# Nanobody variants against nicotinamide-nucleotide amidase

The starting design is a 121-residue nanobody that lies across two helices of an actinomycete nicotinamide-nucleotide amidase, with its CDR3 loop reaching nearby strands.

Target: MTESDQGAIDWVALLADIALAGGLRVAVAESLTSGLVASAVGAGPEAEDWFAGAIVAYQSSVKERLLGVEPGIDPVSGECAEQLAAGALRVMRADVAVSTTGVGGPDPQDDHPAGTVYLGWAMDGAHGHRALRLNGDPEHILSQTVTEAVRLLLDASVKL

Starting design: QVQLVESGGGMVQPGGSLRLSCAASGFTITDYYMSWVRRAPGKGPEWVSTIIHPIDRTSYADSVKGRFTISRDNAKNTLYLQMNSLKPEDTALYYCARLSVDLDRPSEFHWGQGTQVTVSS

This is the structural model for those sequences.
């Protein structure tokens, strides 16, 4: 078994089970993943009952206007990821939110190498981020990011 | 040092039962999500079941629902998988996995060497 083999675990089914049991609403803000996290989460069991929705915020002006991200922030940073998640929490009136931002590649962005990824998480009274250094081509980086984002949603939901 | 040691595998006829054990050391199993994952010959890994602390919620893959039961003995720091009504398609190497729950650190995933289950006439 390798670290990549954890992708066999049905993280979305686990998330749905936790969210339904707790009566939780979950939300997502996506930059890097451009709707891929929402697609995975929305395919989950009874998603209408616990998945509040997602915002794809690719341009800085959208992050700022809709999600309240600080103007001039480095979009490839833990701080940006935290602000994206906090924005999704607020806009969707969710109990827990996560976000994705980073560099899928193949080229670096603003001196950040491909595979530099930040996941933000937010809930009432708490927030933080995970910093990831992912390997592989852009498709593999995005796939791993989706898995880790769903995992983070689950991990945050269990704390509630 | 984190260790997971699976045991209880063997050969069994269709319709039979086995109970797998996973002895954990170096950590307390109630602080983590604990899973069973299997790998059939020539195939990729397939999730079987997970038990989630602190709420002790269990979840199962559709292919094993109603036949398999995940449980743990906290005093022995041991995870179990009771497998009933076994089918030839359950033949696989079964792994116990520890899954991290720290929100601010990258996901970690630890597993043992596995225990072989073979279901055939």
């Amino acid at each position: 078994m390798t670290e990549s083999d954890q992708g066999a675990i049905d993280w979305v089914a686990l998330l749905a089970d936790i969210a339904l049991a707790g009566g939780l609403r979950v939300a997502v803000a996506e930059s890097l993943t451009s709707g891929l996290v929402a697609s995975a989460v929305g395919a989950g069991p009874e998603a209408e009952d616990w998945f509040a929705g997602a915002i794809v915020a690719y341009q800085s002006s959208v992050k700022e206007r809709l999600l309240g991200v600080e103007p001039g922030i480095d979009p490839v940073s833990g701080e940006c990821a935290e602000q994206l998640a906090a924005g999704a929490l607020r806009v969707m009136r969710a109990d827990v939110a996560v976000s994705t931002t980073g560099v899928g590649g193949p080229d670096p962005q603003d001196d950040h190498p491909a595979g530099t990824v930040y996941l933000g998480w937010a809930m009432d009274g708490a927030h933080g981020h995970r910093a990831l250094r992912l390997n592989g081509d852009p498709e593999h980086i995005l796939s791993q990011t989706v898995t880790e984002a769903v995992r983070l949603l689950l991990d945050a939901s269990v704390k509630l | 040092q984190v260790q997971l040691v699976e045991s209880g595998g063997g050969m069994v006829q269709p319709g039979g039962s086995l109970r797998l054990s996973c002895a954990a050391s170096g950590f307390t199993i109630t602080d983590y999500y604990m899973s069973w994952v299997r790998r059939a010959p020539g195939k990729g890994p397939e999730w079987v079941s997970t038990i989630i602390h602190p709420i002790d919620r269990t979840s199962y893959a559709d292919s094993v629902k109603g036949r398999f039961t995940i449980s743990r003995d906290n005093a022995k720091n041991t995870l179990y998988l009771q497998m009933n009504s076994l089918k030839p398609e359950d033949t696989a190497l079964y792994y116990c996995a520890r899954l991290s729950v720290d929100l601010d650190r990258p996901s970690e995933f630890h597993w043992g060497q596995g225990t072989q289950v073979t279901v055939s006439s």

All structures and outcomes here are computed; no binding was measured. Numbering is sequential along each chain and follows no antibody scheme.

The binder's framework covers the target's N-terminal segment, while CDR2 meets target Leu14, Asp17 and Ile18. Binder Tyr33 rests on the target's C-terminal helix, and CDR3 spans from that helix to target Trp121 and Arg130. Each variant is built on, and compared with, the current lead, initially this design.

## Variant 1

Q: Would S100Q and R105Y in CDR3 strengthen the binder's grip?

A: No, predicted binding stays roughly where it was, so neither is kept. Gln100 loses serine's backbone hydrogen bond to target Arg151. Tyr105 retains the bond to target Arg130, which uses the binder's backbone.

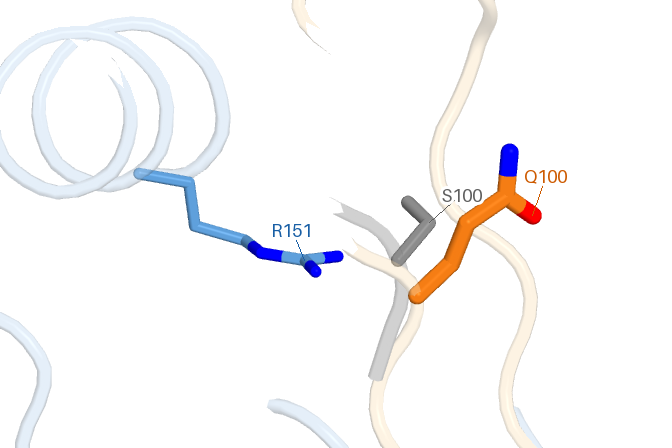
S100Q beside target Arg151, with the old side chain gray, the new one orange and target residues blue. Dashes in these pictures mark polar contacts in a single prediction; the text goes by what most predictions agree on, which may be fewer bonds.

## Variant 2

Q: Would T50Q in CDR2 compromise the binder's hold?

A: Yes, the predicted hold weakens. Both residues contact target Leu14, but binder Trp111 slips off target Thr2 and Glu3. The longer, polar glutamine may suit this hydrophobic spot less well.

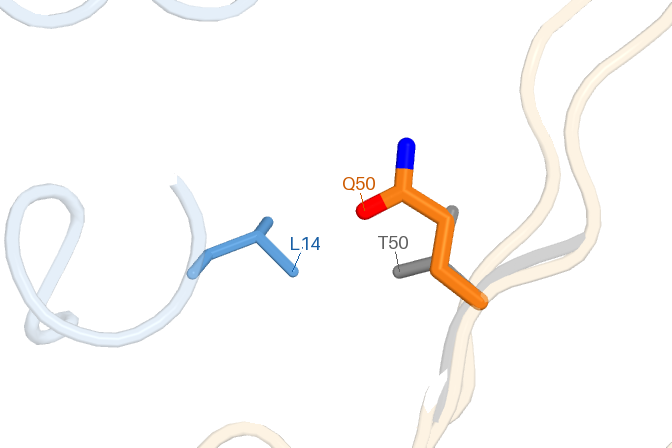
T50Q beside target Leu14, with the old binder overlaid on the new pose.

## Variant 3

Q: Does S100D in CDR3 improve binding, or is it a liability?

A: It is a predicted liability. Asp100 makes no lasting contact, the pose shifts, and binder Tyr33 loses its hydrogen bond to target Asp155. Variant 1 tolerated losing the bond to target Arg151, so the wider rearrangement is the likelier cause.

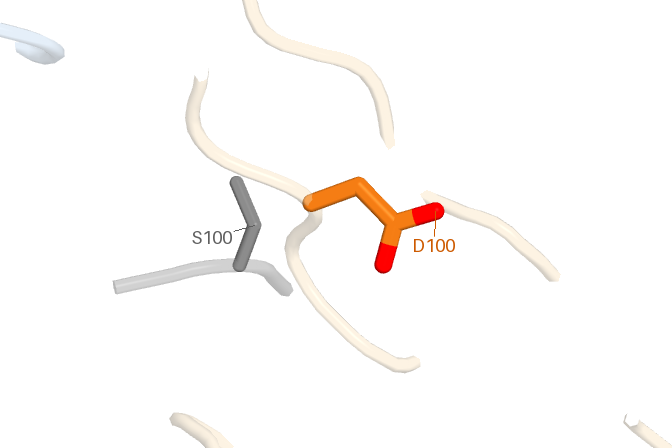
S100D, with the old binder overlaid on the new pose.

## Variant 4

Q: Are L103I and F109R in CDR3 favourable or unfavourable for binding?

A: The pair is predicted to be unfavourable. Ile103 stays against target Trp121 but leaves Ala156 and Lys159. Arg109 loses phenylalanine's contacts with target Met1 and Ile9, nonpolar partners ill suited to a charge. Either mutation could be responsible.

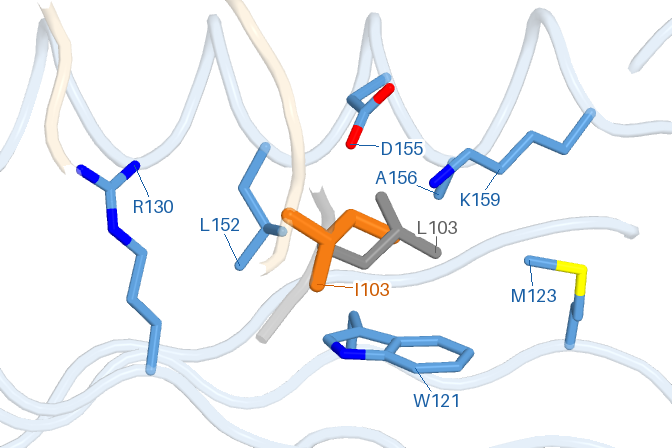
L103I among target Trp121, Leu152, Asp155, Ala156 and Lys159.

## Variant 5

Q: Would I52N in CDR2 and S100I in CDR3 disrupt binding?

A: Yes, modelled binding suffers. Polar Asn52 gives up isoleucine's hydrophobic contacts with target Ile18 and Val158, and Ile100 loses the backbone bond to target Arg151. The binder also shifts, and the two mutations' effects cannot be separated.

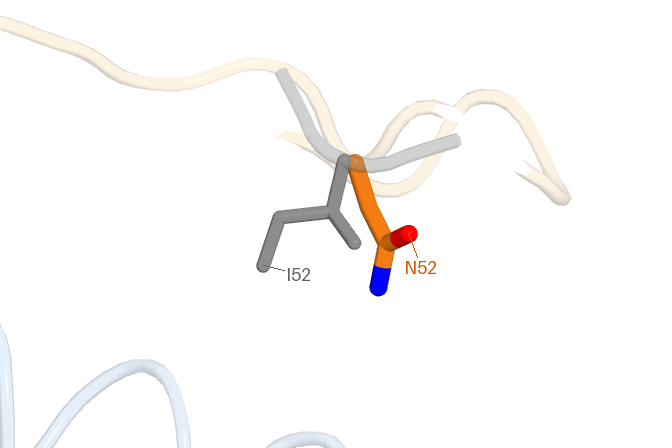
I52N, with the old binder overlaid on the new pose.

## Variant 6

Q: Would R57V in CDR2 and L99H in CDR3 strengthen the grip?

A: Yes, predicted binding strengthens, and this becomes the current lead. Val57 still lies against target Asp17 and Ile18, though without arginine's salt bridge to Asp17. His99 keeps target Trp11 and adds Ile9. Better packing may outweigh the lost charge pair, but neither mutation is tested alone.

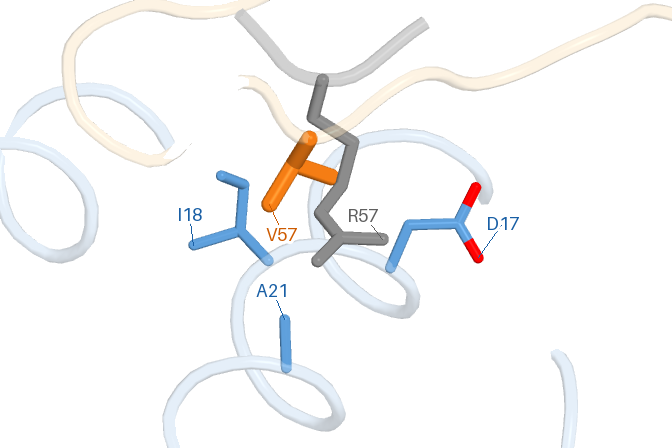
R57V beside target Asp17, Ile18 and Ala21.

## Variant 7

Q: Would S107T in CDR3 compromise the hold?

A: Unlikely; the modelled hold stays about the same, and Ser107 remains. Threonine loses serine's hydrogen bond to target Arg151 and only grazes the surface, suggesting that this bond contributes little.

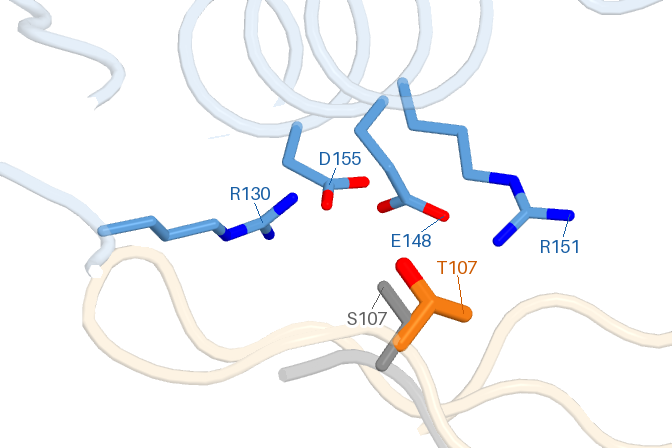
S107T near target Arg130, Glu148, Arg151 and Asp155.

## Variant 8

Q: Does V101F in CDR3 improve binding, or is it a liability?

A: It improves predicted binding and joins the current lead. Valine hardly reaches target Lys159, whereas phenylalanine lies across Asp155, Val158 and Lys159. Covering this helix with a ring apparently outweighs losing the hydrogen bonds from binder Leu103 and Asp104 to target Arg130 and Trp121.

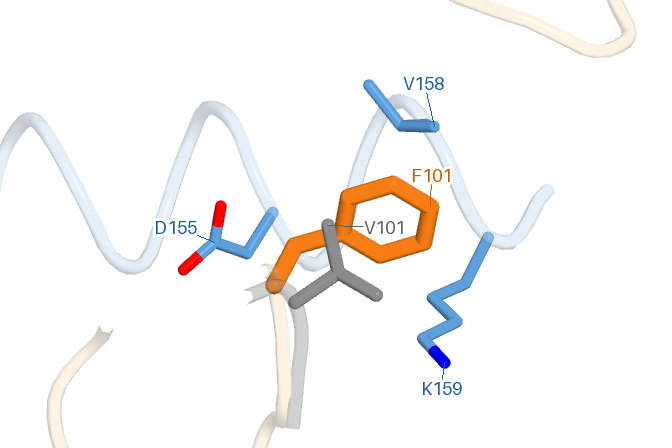
V101F beside target Asp155, Val158 and Lys159.

## Variant 9

Q: Are S35A in CDR1 and H99W in CDR3 favourable or unfavourable?

A: Neither; the pair is predicted to be neutral and is not kept. Ala35 loses only a faint contact with target Ile9. Trp99 meets target Ile9 and Trp11 as histidine does, so its larger ring finds no new partner.

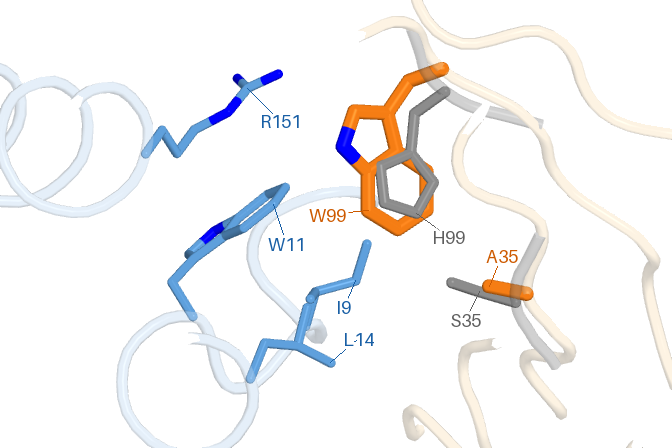
H99W and S35A near target Ile9, Trp11, Leu14 and Arg151.

## Variant 10

Q: Would H53V in CDR2 and S107T in CDR3 disrupt binding?

A: No, computed binding looks undisturbed, and the current lead stands. Neither residue at 53 steadily touches the target, and both serine and threonine at 107 now merely brush it, which probably explains the tolerance.

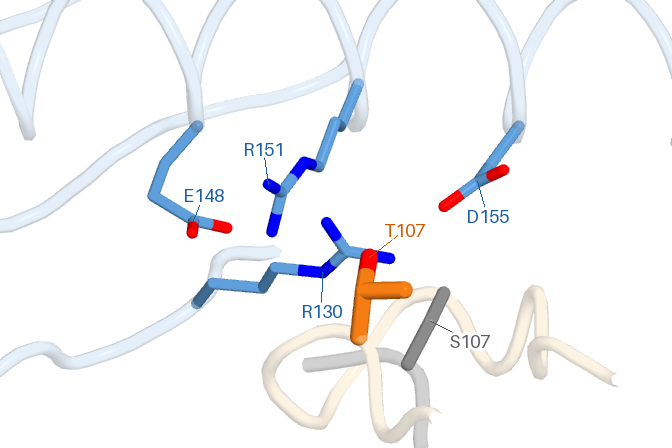
S107T near target Arg130, Glu148, Arg151 and Asp155.

## Variant 11

Q: Would S59G in CDR2 and P106N in CDR3 strengthen the grip?

A: No, the predicted grip weakens. Gly59 lacks the hydroxyl that bonds to target Asp17 and scarcely reaches Leu14. Asn106 loses proline's packing against target Arg130. Either loss could matter, as could added loop flexibility.

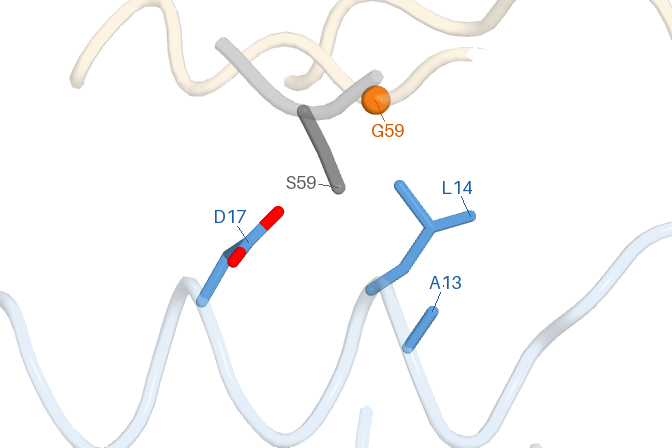
S59G beside target Ala13, Leu14 and Asp17.

## Variant 12

Q: Would S59T in CDR2 and D102G in CDR3 compromise the hold?

A: Yes, the predicted hold is far weaker. Thr59 keeps the hydrogen bond to target Asp17, and Gly102 keeps the backbone bond to target Arg130, yet binder Phe101 comes off its helix. Extra bulk at 59 or a looser CDR3 might displace it.

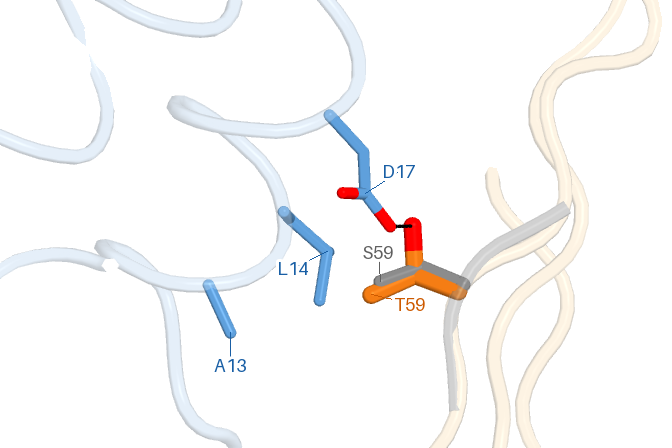
S59T beside target Ala13, Leu14 and Asp17.

## Variant 13

Q: Does S59M in CDR2 improve binding, or is it a liability?

A: It is a severe predicted liability. Methionine adds contact with target Ala13 but loses the hydrogen bond to Asp17, while binder Phe101 leaves target Val158. Together with variants 11 and 12, this suggests that the site suits a side chain both small and polar.

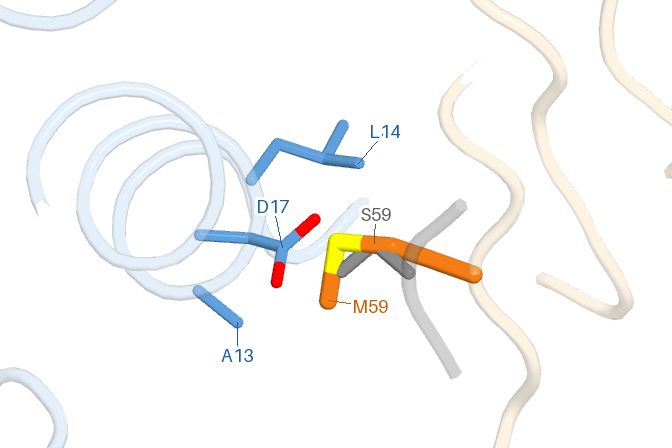
S59M beside target Ala13, Leu14 and Asp17.

## Variant 14

Q: Are P54T in CDR2 and R105E in CDR3 favourable or unfavourable?

A: The pair is predicted to be favourable, and both enter the current lead. Thr54 lightly touches target Val158, where proline had no stable contact. Glu105 retains the backbone bond to target Arg130, and binder Leu103 gains one to target Trp121. Glutamate may suit the nearby positive charge, but no salt bridge appears and the contacts leave the cause unclear.

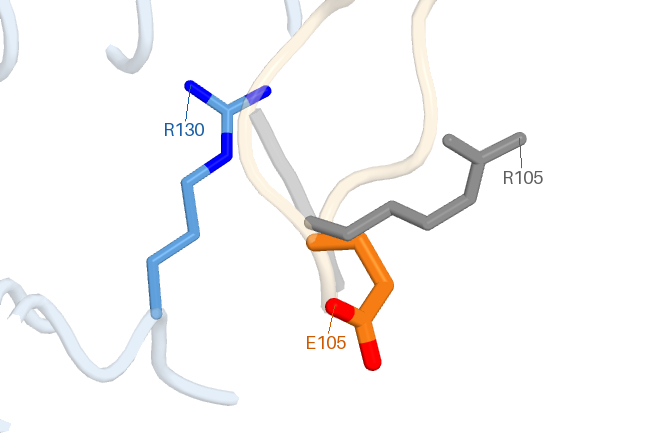
R105E beside target Arg130.

## Variant 15

Q: Would S35K in CDR1 disrupt binding?

A: Yes, predicted binding is badly disrupted, and no reliable pose emerges. Ser35 only brushes target Ile9, and alanine was tolerated in variant 9. A long, charged lysine may simply not fit, though there are no contacts to confirm this.

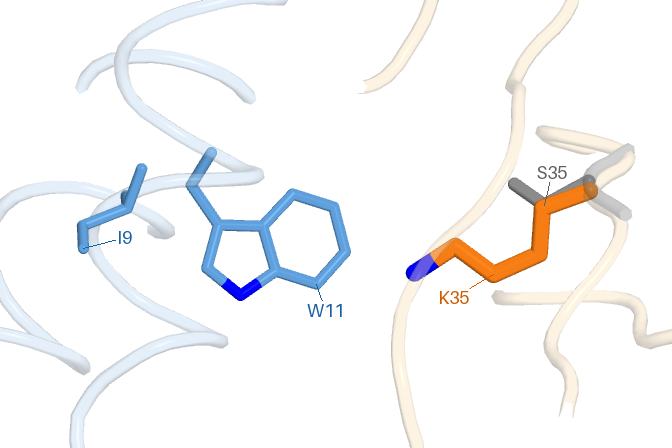
S35K near target Ile9 and Trp11.

## Variant 16

Q: Would H99R and D104N in CDR3 strengthen the grip?

A: No, the modelled grip weakens. Arg99 keeps target Trp11 and adds a salt bridge to Asp155, while Asn104 turns faint contacts with target Trp121 and His129 into hydrogen bonds. However, Arg99 also sits close to target Arg130 and Arg151, whose repulsion may outweigh those gains.

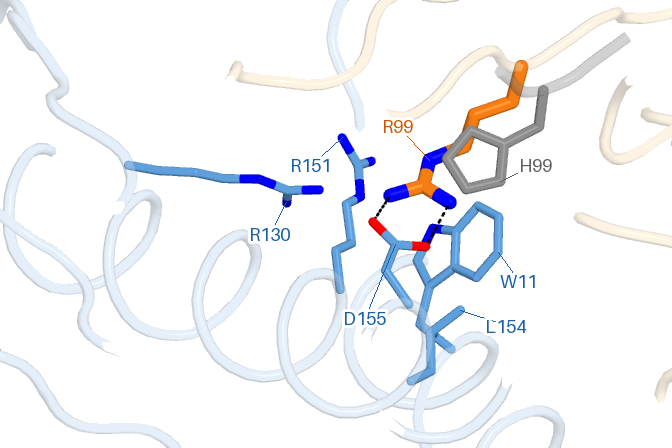
H99R among target Trp11, Arg130, Arg151 and Asp155.

## Variant 17

Q: Would L103Y and F109S in CDR3 compromise the hold?

A: Yes, a weaker hold is expected. Tyr103 reaches target Met123 but loses contact with Asp155 and the backbone bond to Trp121. Little Ser109 leaves target Gln6, Ile9 and Trp11, which phenylalanine covered. As in variant 4, either position could account for the loss.

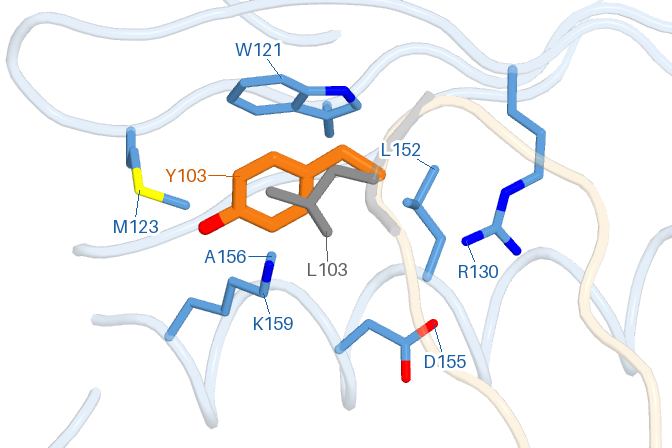
L103Y among target Trp121, Met123, Asp155, Ala156 and Lys159.

## The final design

Variant 14 ranks best, with predicted binding far better than the start. It carries P54T, R57V, L99H, V101F and R105E.

Final design: QVQLVESGGGMVQPGGSLRLSCAASGFTITDYYMSWVRRAPGKGPEWVSTIIHTIDVTSYADSVKGRFTISRDNAKNTLYLQMNSLKPEDTALYYCARHSFDLDEPSEFHWGQGTQVTVSS

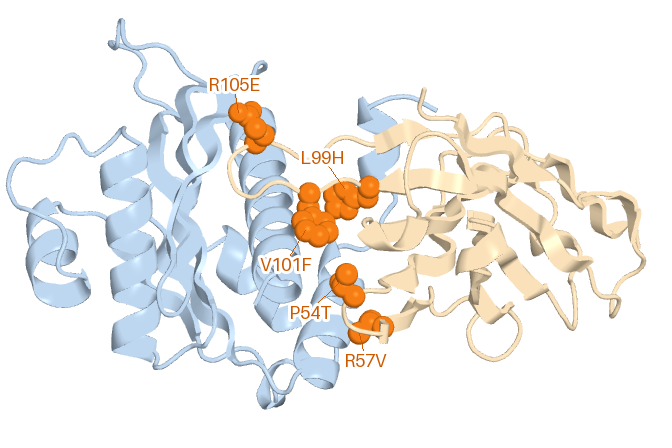
The final complex, with the target pale blue, the binder pale orange and side chains that differ from the start as orange spheres.

## What this target wants

The predictions favour hydrophobic cover on the target's helices. The clearest case is an aromatic ring at binder position 101, which joins Tyr33 against target Asp155 and Val158. Binder Thr50 covers target Leu14, while framework Val37, Pro45, Trp47, Tyr95 and Trp111 enclose the target's N-terminal segment, and binder Arg39 pairs with target Asp5. Position 59 does best with serine, hydrogen bonded to target Asp17.

Paired mutations give less direct support for nonpolar Ile52, Val57, Leu103 and Phe109 in the binder, a ring at 99 against target Trp11, and Thr54 with Glu105. The CDR3 backbone also bonds to target Trp121 and Arg130.

The predictions argue against long side chains at binder positions 35, 50 and 59, aspartate at 100, and probably arginine at 99, near the target's own arginines. A new contact is best judged alongside whatever it displaces elsewhere.